An antibody against glutamine–fructose-6-phosphate aminotransferase, one replacement at a time

How does an antibody grip a surface that is greasy in the middle and charged all around? That is the problem posed by this site on glutamine–fructose-6-phosphate aminotransferase [isomerizing] from Enterobacteriaceae, the enzyme that makes glucosamine-6-phosphate from fructose-6-phosphate and glutamine. The sequence used here may be only one domain of it.

Target sequence: MDSRDPGTLLAARSGSPLVIGLGMGENFIASDQLALLPVTRRFIFLEEGDIAEVTRRTVEIFDKTGAEVKRQEIESNLQYDAGG

The target's strands offer Leu22, Ile44, Val59, Ile61 and Phe62, a patch that suits nonpolar side chains. Around them stand arginines (Arg41, Arg42, Arg56, Arg57) and acids (Glu53, Glu60, Glu68, Glu73), which reward a matching charge and punish a wrong one. Met24 protrudes from a loop nearby. The binder is an antibody Fv, a heavy-chain and a light-chain variable domain, numbered sequentially along each chain.

Starting design: VH: QVQLLESGGKLVKPGGSLRLSCAASGFTFSDYYMIWIRQAPGKGLEWISYIDDDGNDSIYADSLMGRFTISRDNAKNSLYLQMNSLRTEDTAVYYCARDGILEDTTLYNPYKIDHWGQGTLVTVSS VL: DIVMTQSPLSLPVTPGEPASISCRSSQSLQLLSGKSLLEWYLQKPGQSPQLLIYLGSKRYSGVPDRFSGSGSGTDFTLKISRVEAEDAGVYYCMQPLEDPLTFGGGTKVEIK

Structure prediction before any mutation:
């Protein structure tokens, strides 16, 4: 977390899956979209070498060359069954 | 032409309830997040609430203490604000506003308030 | 909450002269890309607010080029190169970086 802005995270994908969940007023980071289904249905899968700046309301993604990129937003229609 | 038209503002007593409506036209209402903002007489602007495009998620200013509920009906192109337990400090002009879509950006969840209605006056007084 | 502080509170201006309005935020509004999540609105007398500038410096559609936004981090400026009578009103800055969305207290521009 950036020490000047505790609501901002930098996330880098290197060797393992990394998924950003887009929410209302907050954003989430996980290695698997299933971990995020209880809190969001909107996902961005990072690509190898991507770096993301994640604030409470925004996401920016940079590829391994440092260029700003737009990765596909995926809206899941999966429902999380809490153990019925 | 984008139009937002608020209605329902009137004089109510403290502790009362009131429902505001906003009729939208000139754009695909269901594609846009929507916002309520208020302005007390002679004062600045205060954000109240924000609702997503399908109406499933909403966020409120903490100062409302759970007294207000934002909702939408996309089939009627309408936005609503249910106000309960009204207080004198809720006296304000209430604006319906649209969160614009930025076409030329790599920024996710970009926000701008690109259209505002004319406002409707709510007066809370004994 | 992010506090937005505007100055001056009131700005009388002779038509044709420049105007400059300052906005300061209690924390940085700048993203890693260099974009600033800072917007400017004008509320003309008797009217609702209208968007002028977003992302710190981008003019909204239909806004005349005499309006310009600049600044970064915590310090932002709206400039009007040659003020016209229709520019009278109250100018507000606003941050959409985090909840609650917060506005500055306003700067009233009056045409002398």
């Amino acid at each position: 977390m950036d020490s000047r802005d505790p609501g901002t995270l930098l996330a880098a994908r290197s060797g393992s899956p990394l998924v950003i969940g887009l929410g209302m007023g907050e954003n989430f980071i996980a290695s698997d979209q299933l971990a995020l289904l209880p809190v969001t249905r909107r996902f961005i899968f990072l690509e190898e070498g991507d770096i993301a700046e994640v604030t409470r309301r925004t996401v920016e993604i940079f590829d391994k060359t440092g260029a700003e990129v737009k990765r596909q937003e995926i809206e899941s229609n999966l429902q999380y069954d809490a153990g019925g | 032409q984008v139009q937002l038209l608020e209605s329902g503002g009137k004089l109510v007593k403290p502790g009362g309830s009131l429902r505001l409506s906003c009729a939208a036209s000139g754009f695909t209402f269901s594609d846009y997040y929507m916002i309520w903002i208020r302005q007390a007489p002679g004062k600045g602007l205060e954000w109240i609430s924000y609702i997503d495009d399908d109406g499933n998620d909403s966020i409120y200013a903490d100062s409302l203490m759970g007294r207000f509920t934002i909702s939408r009906d996309n089939a009627k192109n309408s936005l609503y604000l249910q106000m309960n337990s009204l207080r004198t400090e809720d006296t304000a002009v209430y604006y319906c506003a649209r969160d614009g879509i930025l076409e030329d950006t790599t920024l996710y969840n970009p926000y701008k308030i690109d259209h505002w209605g004319q406002g409707t006056l709510v007066t809370v007084s004994s | 909450d992010i506090v937005m502080t505007q100055s001056p509170l009131s700005l009388p201006v002779t038509p044709g002269e420049p105007a400059s309005i300052s906005c300061r935020s209690s924390q940085s509004l700048q993203l890693l890309s260099g974009k600033s999540l800072l917007e400017w609105y004008l509320q003309k007398p008797g009217q609702s607010p209208q968007l002028l500038i977003y992302l710190g410096s981008k003019r909204y559609s239909g806004v005349p080029d005499r309006f310009s936004g600049s600044g970064s981090g915590t310090d932002f400026t709206l400039k009007i190169s040659r003020v016209e009578a229709e520019d009278a009103g109250v100018y507000y800055c606003m941050q959409p970086l985090e909840d609650p969305l917060t506005f500055g207290g306003g700067t009233k521009v009056e045409i002398k």

No laboratory binding data stand behind this account: the structures and the effects are all computed. Each step tries one or two replacements on the template, meaning the best design so far, and the template changes only when a step is predicted to improve it.

1. Q: Is this pair predicted to be good or bad for binding: heavy-chain Y50I with light-chain S33P?
A: Bad, and by a wide margin, so the template stays as it was. Heavy-chain Tyr50, in CDR-H2, rests against the target's Met24 and Arg57; Ile50 keeps only Met24. Light-chain Ser33, in CDR-L1, hydrogen-bonds to the target's Glu60 through both backbone and side chain and touches Phe62, while Pro33 holds no lasting contact. The whole pose also shifts. One likely factor is that proline has no hydroxyl to offer Glu60, but the two replacements came together and their shares can't be separated.

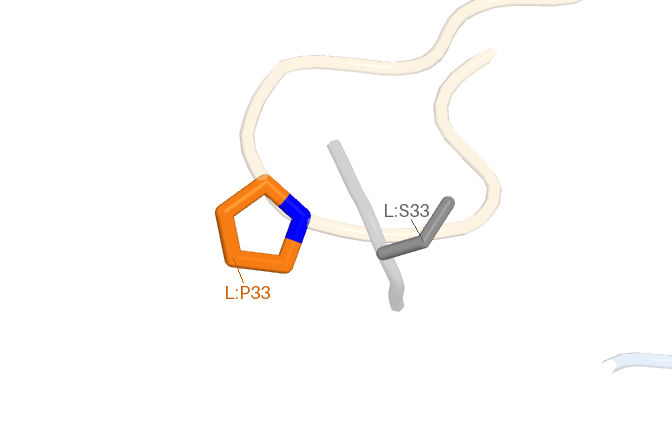
Light-chain S33P, with the old side chain in gray and the new one in orange, the old binder laid onto the new pose, and no target residue close enough to be drawn. Dashes in these pictures mark polar contacts in a single prediction; some don't hold up in repeat predictions, and the text doesn't count them.

2. Q: What is the expected binding outcome of light-chain L31H with light-chain L32W, relative to the template?
A: Likely strongly impaired, and the template is kept. Both residues sit in CDR-L1. Leu31 lies against the target's Glu60; Leu32 touches Glu53 and Phe62, and its backbone hydrogen-bonds to Glu53. Neither His31 nor Trp32 is placed reliably in the model, so the new contacts can't explain the loss. Tryptophan is much bulkier than leucine and may simply not fit, though that is an inference, and histidine may share the blame.

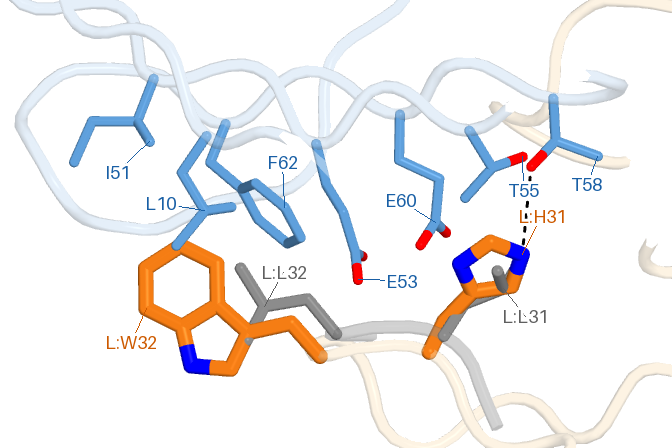
Light-chain L32W and L31H, with the target's Leu10, Ile51, Glu53, Thr55, Thr58, Glu60 and Phe62.

3. Q: What is the predicted binding consequence of light-chain L31K?
A: None; it comes out about level, and the template stands. On paper Lys31 does more than Leu31: it still lies against the target's Glu60, and it adds a salt bridge with Glu53 and a hydrogen bond to Thr58. The contacts don't explain why this buys nothing. The useful point is that a salt bridge appearing in a model is no guarantee of a predicted gain.

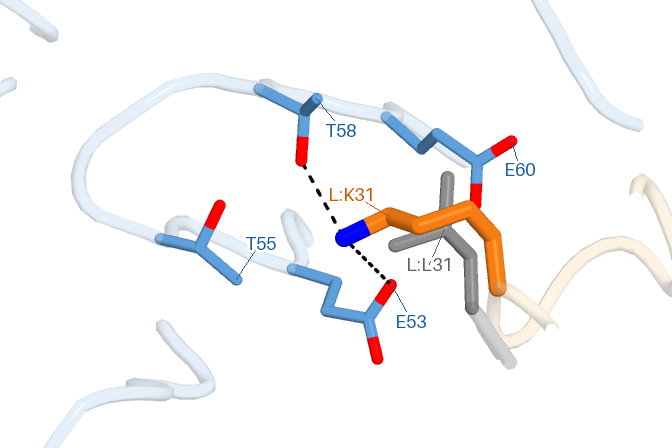
Light-chain L31K, with the target's Glu53, Thr55, Thr58 and Glu60.

4. Q: Is light-chain P96L predicted to be good or bad for binding?
A: Good, a plain improvement, so Leu96 is carried forward into the template. Position 96 is in CDR-L3, next to the target's Arg57. Proline's backbone hydrogen-bonds to Arg57, and leucine's backbone does the same, so the listed contact is unchanged and doesn't account for the gain. Leucine is a more flexible nonpolar side chain than proline, which may help it settle here, but that is only an inference.

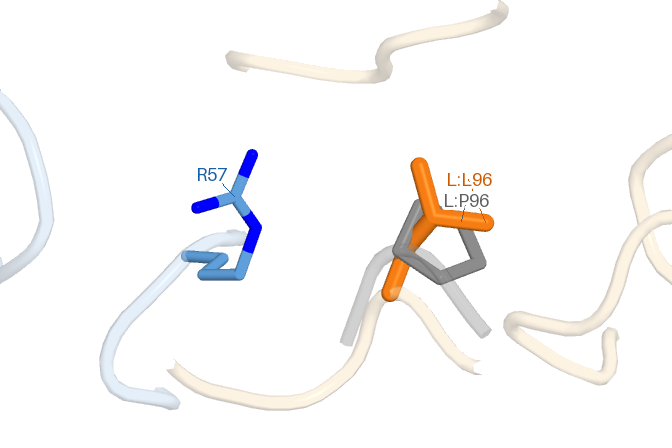
Light-chain P96L, with the target's Arg57.

5. Q: What is the expected outcome of heavy-chain Y33L with heavy-chain N109S, relative to the template?
A: Likely comparable, so neither is adopted. In CDR-H1, Tyr33 and Leu33 both rest against the target's Met24. In CDR-H3 the change is larger: Asn109 hydrogen-bonds to Asn27, Arg42 and the backbone of Gly23, whereas Ser109 only grazes Arg57 and Thr58. Losing that many hydrogen bonds might be expected to hurt, and the contacts don't show why the pair holds level. Leu33 could be offsetting a cost at 109, but nothing here isolates it.

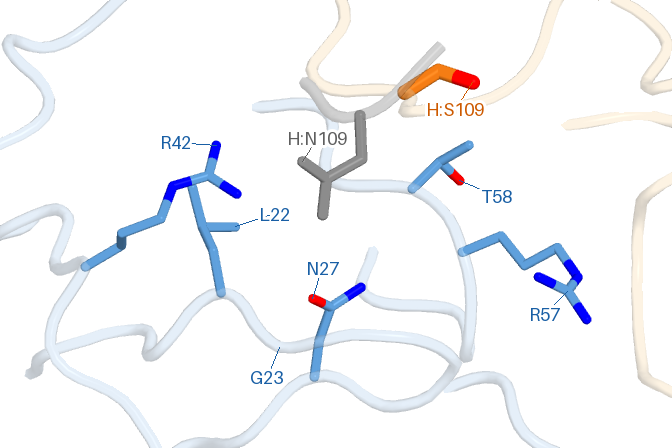
Heavy-chain N109S, with the target's Leu22, Gly23, Asn27, Arg42, Arg57 and Thr58.

6. Q: What is the predicted consequence of light-chain S28K with light-chain L97I?
A: None, and the template is unchanged. Position 28, in CDR-L1, has no lasting contact with the target as serine or as lysine. Position 97, in CDR-L3, swaps one nonpolar side chain for another: Leu97 sits against the target's Thr55, while Ile97 has only a light touch on Arg56 and Arg57. The similar size and polarity of the two side chains probably explain the small effect.

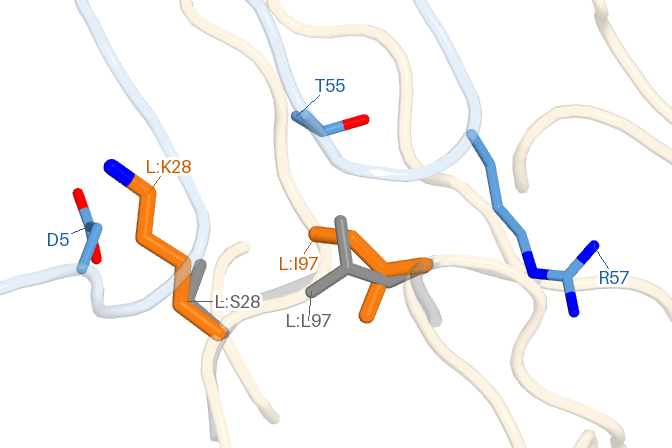
Light-chain L97I and S28K, with the target's Asp5, Thr55 and Arg57.

7. Q: Good or bad for predicted binding: heavy-chain I59Y with light-chain L32K?
A: Bad, a plain loss, so the template stays. In CDR-H2, Tyr59 keeps Ile59's contact with the target's Met24 and adds a hydrogen bond to that residue's backbone. In CDR-L1, Lys32 keeps the backbone hydrogen bond to Glu53 and touches Leu10, but gives up Phe62. Light-chain Leu97 also loses Thr55. These contacts are mixed, and they settle neither the cause nor which replacement carries the cost.

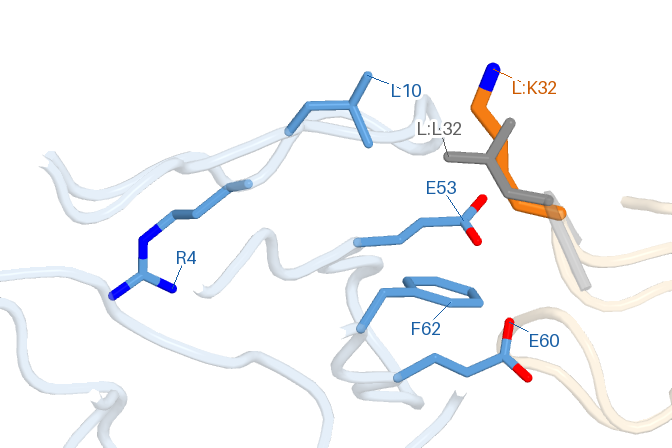
Light-chain L32K, with the target's Arg4, Leu10, Glu53, Glu60 and Phe62.

8. Q: What binding outcome is expected from light-chain L31S with light-chain L37R, relative to the template?
A: Likely impaired, so neither goes forward. Both positions are in CDR-L1. Leu31 lies against the target's Glu53 and Glu60; Ser31 offers a hydrogen bond to Glu60 instead. Leu37 lies against Thr58; Arg37 hydrogen-bonds to it and forms a salt bridge with Glu53. Heavy-chain Tyr111 meanwhile loses Arg57. The new polar contacts don't rescue the pair, perhaps because serine is too small to cover what leucine covered, although Arg37 may contribute too.

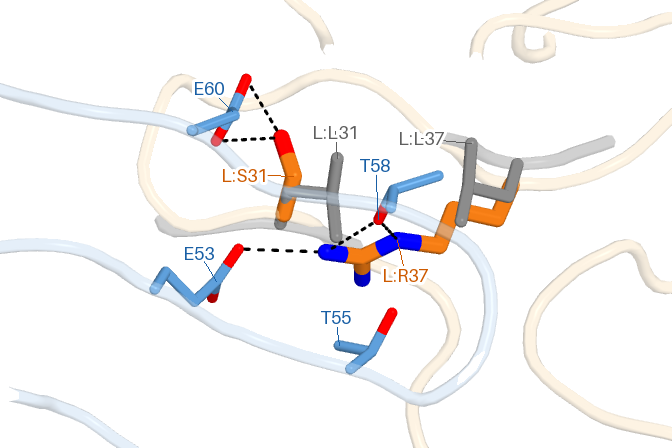
Light-chain L31S and L37R, with the target's Glu53, Thr55, Thr58 and Glu60.

9. Q: What is the predicted consequence of heavy-chain Y111I with light-chain K58R?
A: Improvement, a plain one, and both replacements join the template. In CDR-H3, Tyr111 and Ile111 each rest against the target's Arg57. In CDR-L2, position 58 has no lasting contact before or after, and arginine keeps lysine's positive charge. Elsewhere, light-chain Leu97 gains a backbone-to-backbone hydrogen bond with Arg57, while heavy-chain Asn109 loses Asn27 and light-chain Leu101 loses Arg57. That new bond may help, but the credit can't be divided between the two replacements.

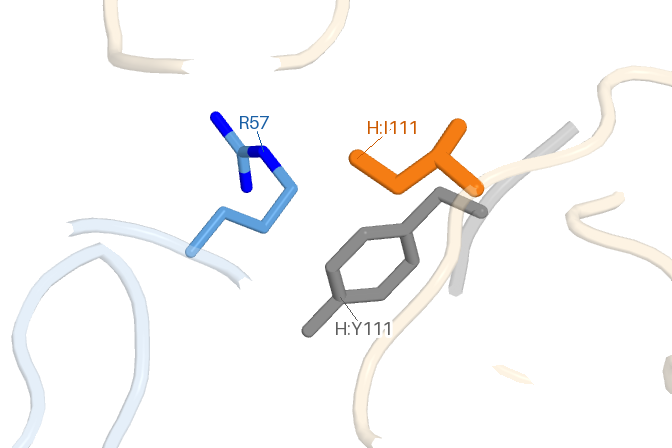
Heavy-chain Y111I, with the target's Arg57.

10. Q: Is heavy-chain S58L with light-chain L32G predicted to be good or bad for binding?
A: Neither; the pair is about level and the template is kept. In CDR-H2, position 58 has only slight contact with the target's Met24 as serine or as leucine. In CDR-L1, Gly32 drops the side-chain contacts that Leu32 makes with Leu10, Glu53 and Phe62, yet its backbone still hydrogen-bonds to Glu53. That surviving bond may be why so much lost side chain costs so little.

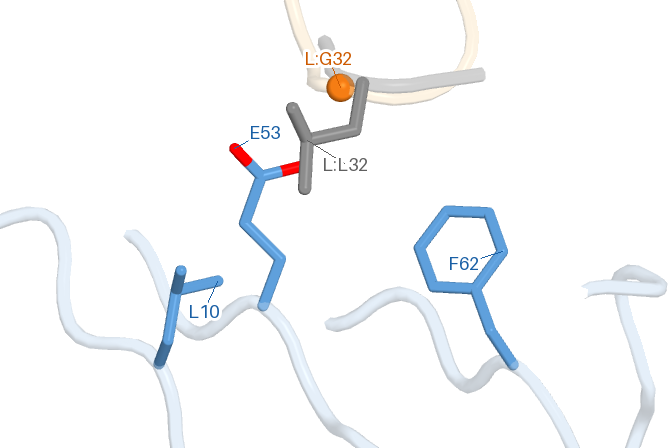
Light-chain L32G, with the target's Leu10, Glu53 and Phe62.

11. Q: What is the expected outcome of light-chain L97F, relative to the template?
A: Likely comparable, so Leu97 stays. Phe97, in CDR-L3, still sits against the target's Thr55, but the backbone-to-backbone hydrogen bond with Arg57 is gone. The larger aromatic ring may make up for that bond, though the contacts don't prove it. As in step 6, a nonpolar replacement at this position changes little.

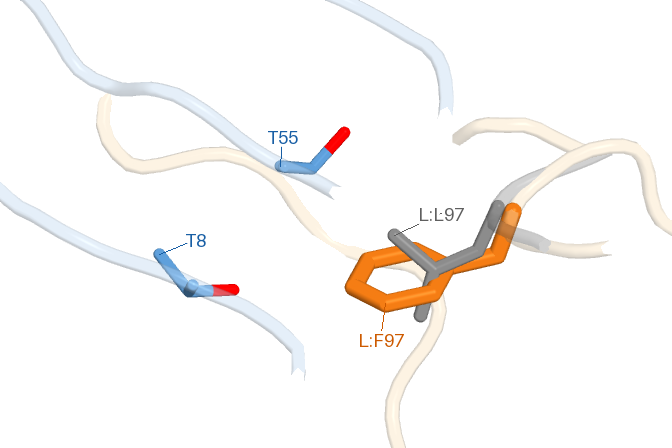
Light-chain L97F, with the target's Thr8 and Thr55.

12. Q: What is the predicted consequence of heavy-chain L107F?
A: Decline, a plain one, and Leu107 is retained. Phe107, in CDR-H3, touches the same target residues as leucine did, Thr58 and Glu60. The damage shows in its neighbors: heavy-chain Thr106 loses the target's Val69, and Tyr108 loses Ile61 and its backbone-to-backbone hydrogen bond with Val59. Phenylalanine's greater bulk probably disturbs the loop around it.

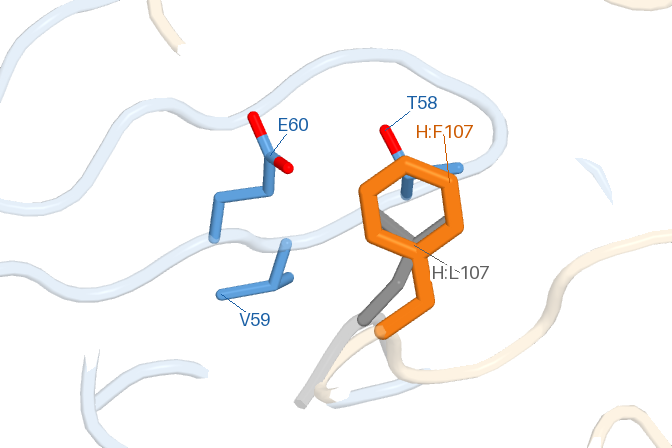
Heavy-chain L107F, with the target's Thr58, Val59 and Glu60.

13. Q: Good or bad for predicted binding: heavy-chain S58R with heavy-chain Y108R?
A: Bad, a plain loss, and the template stays. Tyr108, in CDR-H3, touches the target's Leu22, Ile44, Val59, Ile61 and Lys70, hydrogen-bonds to the backbone of Arg71, and pairs backbone to backbone with Val59. Arg108 keeps Ile44 and gains a salt bridge with Glu73, but loses the rest. In CDR-H2, Arg58 gives up Ser58's slight contact with Met24. A charged side chain is probably a poor stand-in for an aromatic one on this greasy patch, though S58R may add to the cost.

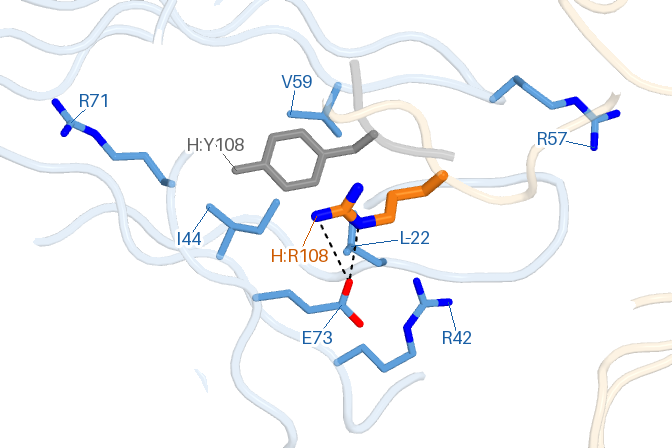
Heavy-chain Y108R, with the target's Leu22, Arg42, Ile44, Arg57, Val59, Arg71 and Glu73.

14. Q: What binding outcome is expected from light-chain L32D, relative to the template?
A: Likely comparable, so Leu32 remains. Asp32, in CDR-L1, loses the target's Leu10 and Phe62 and brings a negative charge close to Glu53, which should repel it. Its backbone still hydrogen-bonds to Glu53, as glycine's did in step 10, and that may be what keeps the prediction level.

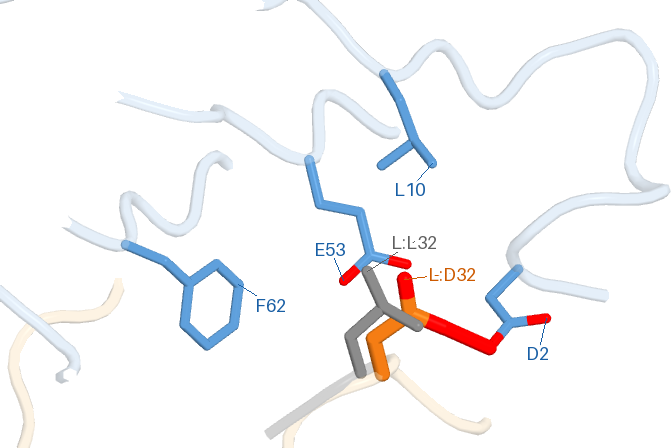
Light-chain L32D, with the target's Asp2, Leu10, Glu53 and Phe62.

15. Q: What is the predicted consequence of heavy-chain Y108R with light-chain D99G?
A: Decline, again a plain one, and neither is adopted. This time Arg108 keeps more of tyrosine's contacts, touching the target's Leu22, Ile44 and Val59 and hydrogen-bonding to the backbone of Arg71, with a salt bridge to Glu73. It still loses Ile61 and the backbone pairing with Val59, and its positive charge now sits near Lys70. In CDR-L3, Gly99 has no side chain to replace Asp99's salt bridge with Arg57. Either loss of favorable charge placement could matter, and the pair doesn't separate them.

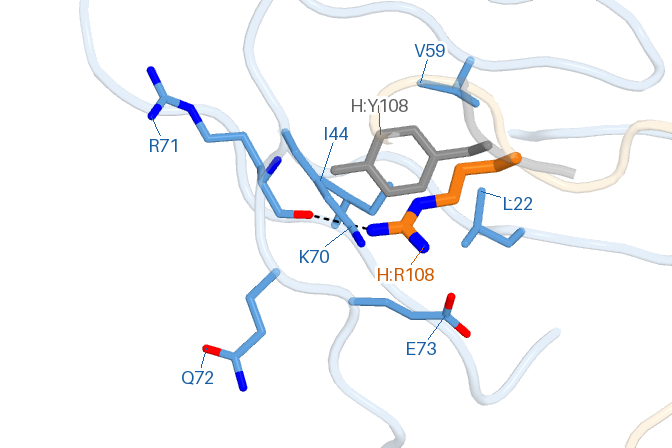
Heavy-chain Y108R, with the target's Leu22, Ile44, Val59, Lys70, Arg71, Gln72 and Glu73.

16. Q: Is light-chain L96K predicted to be good or bad for binding?
A: Bad, a plain loss, so Leu96 stays. In CDR-L3, Lys96 keeps the backbone hydrogen bond to the target's Arg57, but where leucine's nonpolar side chain rested against that arginine, lysine sets a second positive charge beside it. Repulsion is the likely reason. Contacts made by the heavy-chain's CDR-H3 also weaken, including the backbone pairing between Tyr108 and Val59.

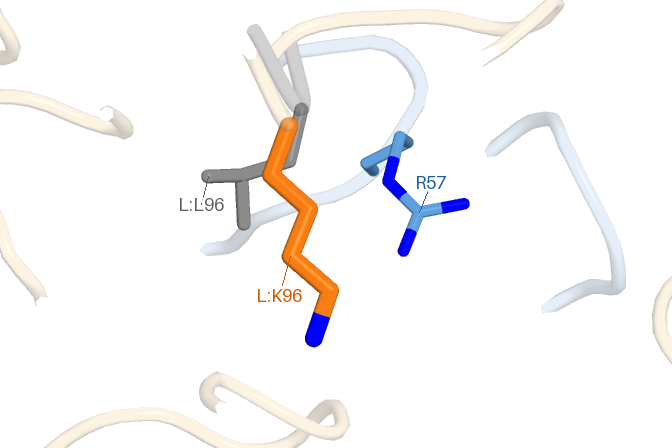
Light-chain L96K, with the target's Arg57.

The best design overall is therefore the start plus three replacements: light-chain P96L, heavy-chain Y111I and light-chain K58R. It is predicted to bind far better than the starting design, though its modelled interface earns only moderate confidence.

Final design: VH: QVQLLESGGKLVKPGGSLRLSCAASGFTFSDYYMIWIRQAPGKGLEWISYIDDDGNDSIYADSLMGRFTISRDNAKNSLYLQMNSLRTEDTAVYYCARDGILEDTTLYNPIKIDHWGQGTLVTVSS VL: DIVMTQSPLSLPVTPGEPASISCRSSQSLQLLSGKSLLEWYLQKPGQSPQLLIYLGSRRYSGVPDRFSGSGSGTDFTLKISRVEAEDAGVYYCMQLLEDPLTFGGGTKVEIK

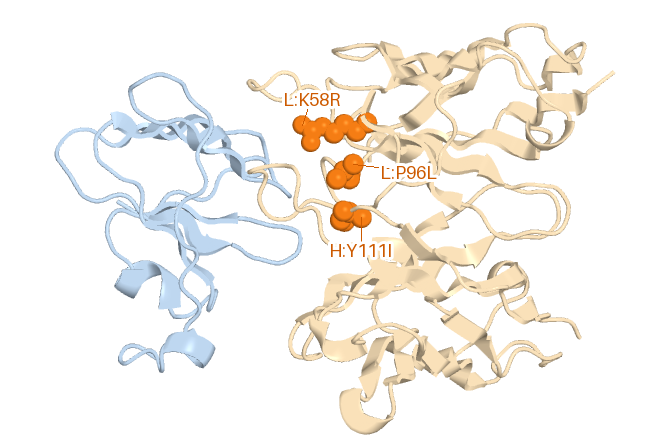
The whole final complex, with the target in pale blue, the binder in pale orange, and the side chains that differ from the start as orange spheres.

What does this target want from a binder? At the center, the predictions favor an aromatic residue at heavy-chain 108, where tyrosine covers the target's Leu22, Ile44, Val59 and Ile61. Arginine fared worse there twice, each time with a partner replacement. Next to it, heavy-chain 107 favors leucine over the bulkier phenylalanine, a result that stands on its own.

Around the target's Arg57, the predictions favor a nonpolar side chain at light-chain 96: leucine beats both proline and lysine, each tested alone, and a positive charge is the thing to avoid. Isoleucine at heavy-chain 111 also suits this area, but it arrived together with light-chain K58R. An acid at light-chain 99 is sensible opposite Arg57, though its removal was only tried alongside Y108R.

Along the target's Glu53 and Glu60, light-chain 31 accepts leucine or lysine, while the pairs containing serine or histidine lost. Light-chain 32 tolerates glycine and aspartate; the pairs that brought in lysine or tryptophan did worse. Light-chain 97 accepts leucine, isoleucine or phenylalanine. Keeping heavy-chain Tyr50 and light-chain Ser33 is the cautious choice, since replacing both at once was costly.

Some charge pairs were never tested: heavy-chain Asp54 with Arg41, light-chain Lys35 with Glu60 and Glu68, and light-chain Glu98 with Arg56. Their chemistry is well matched, so they are reasonable to keep. Overall, the predictions favor nonpolar and aromatic side chains over the greasy center and opposite charges at the rim, and they warn against counting on a new salt bridge to pay for lost nonpolar contact.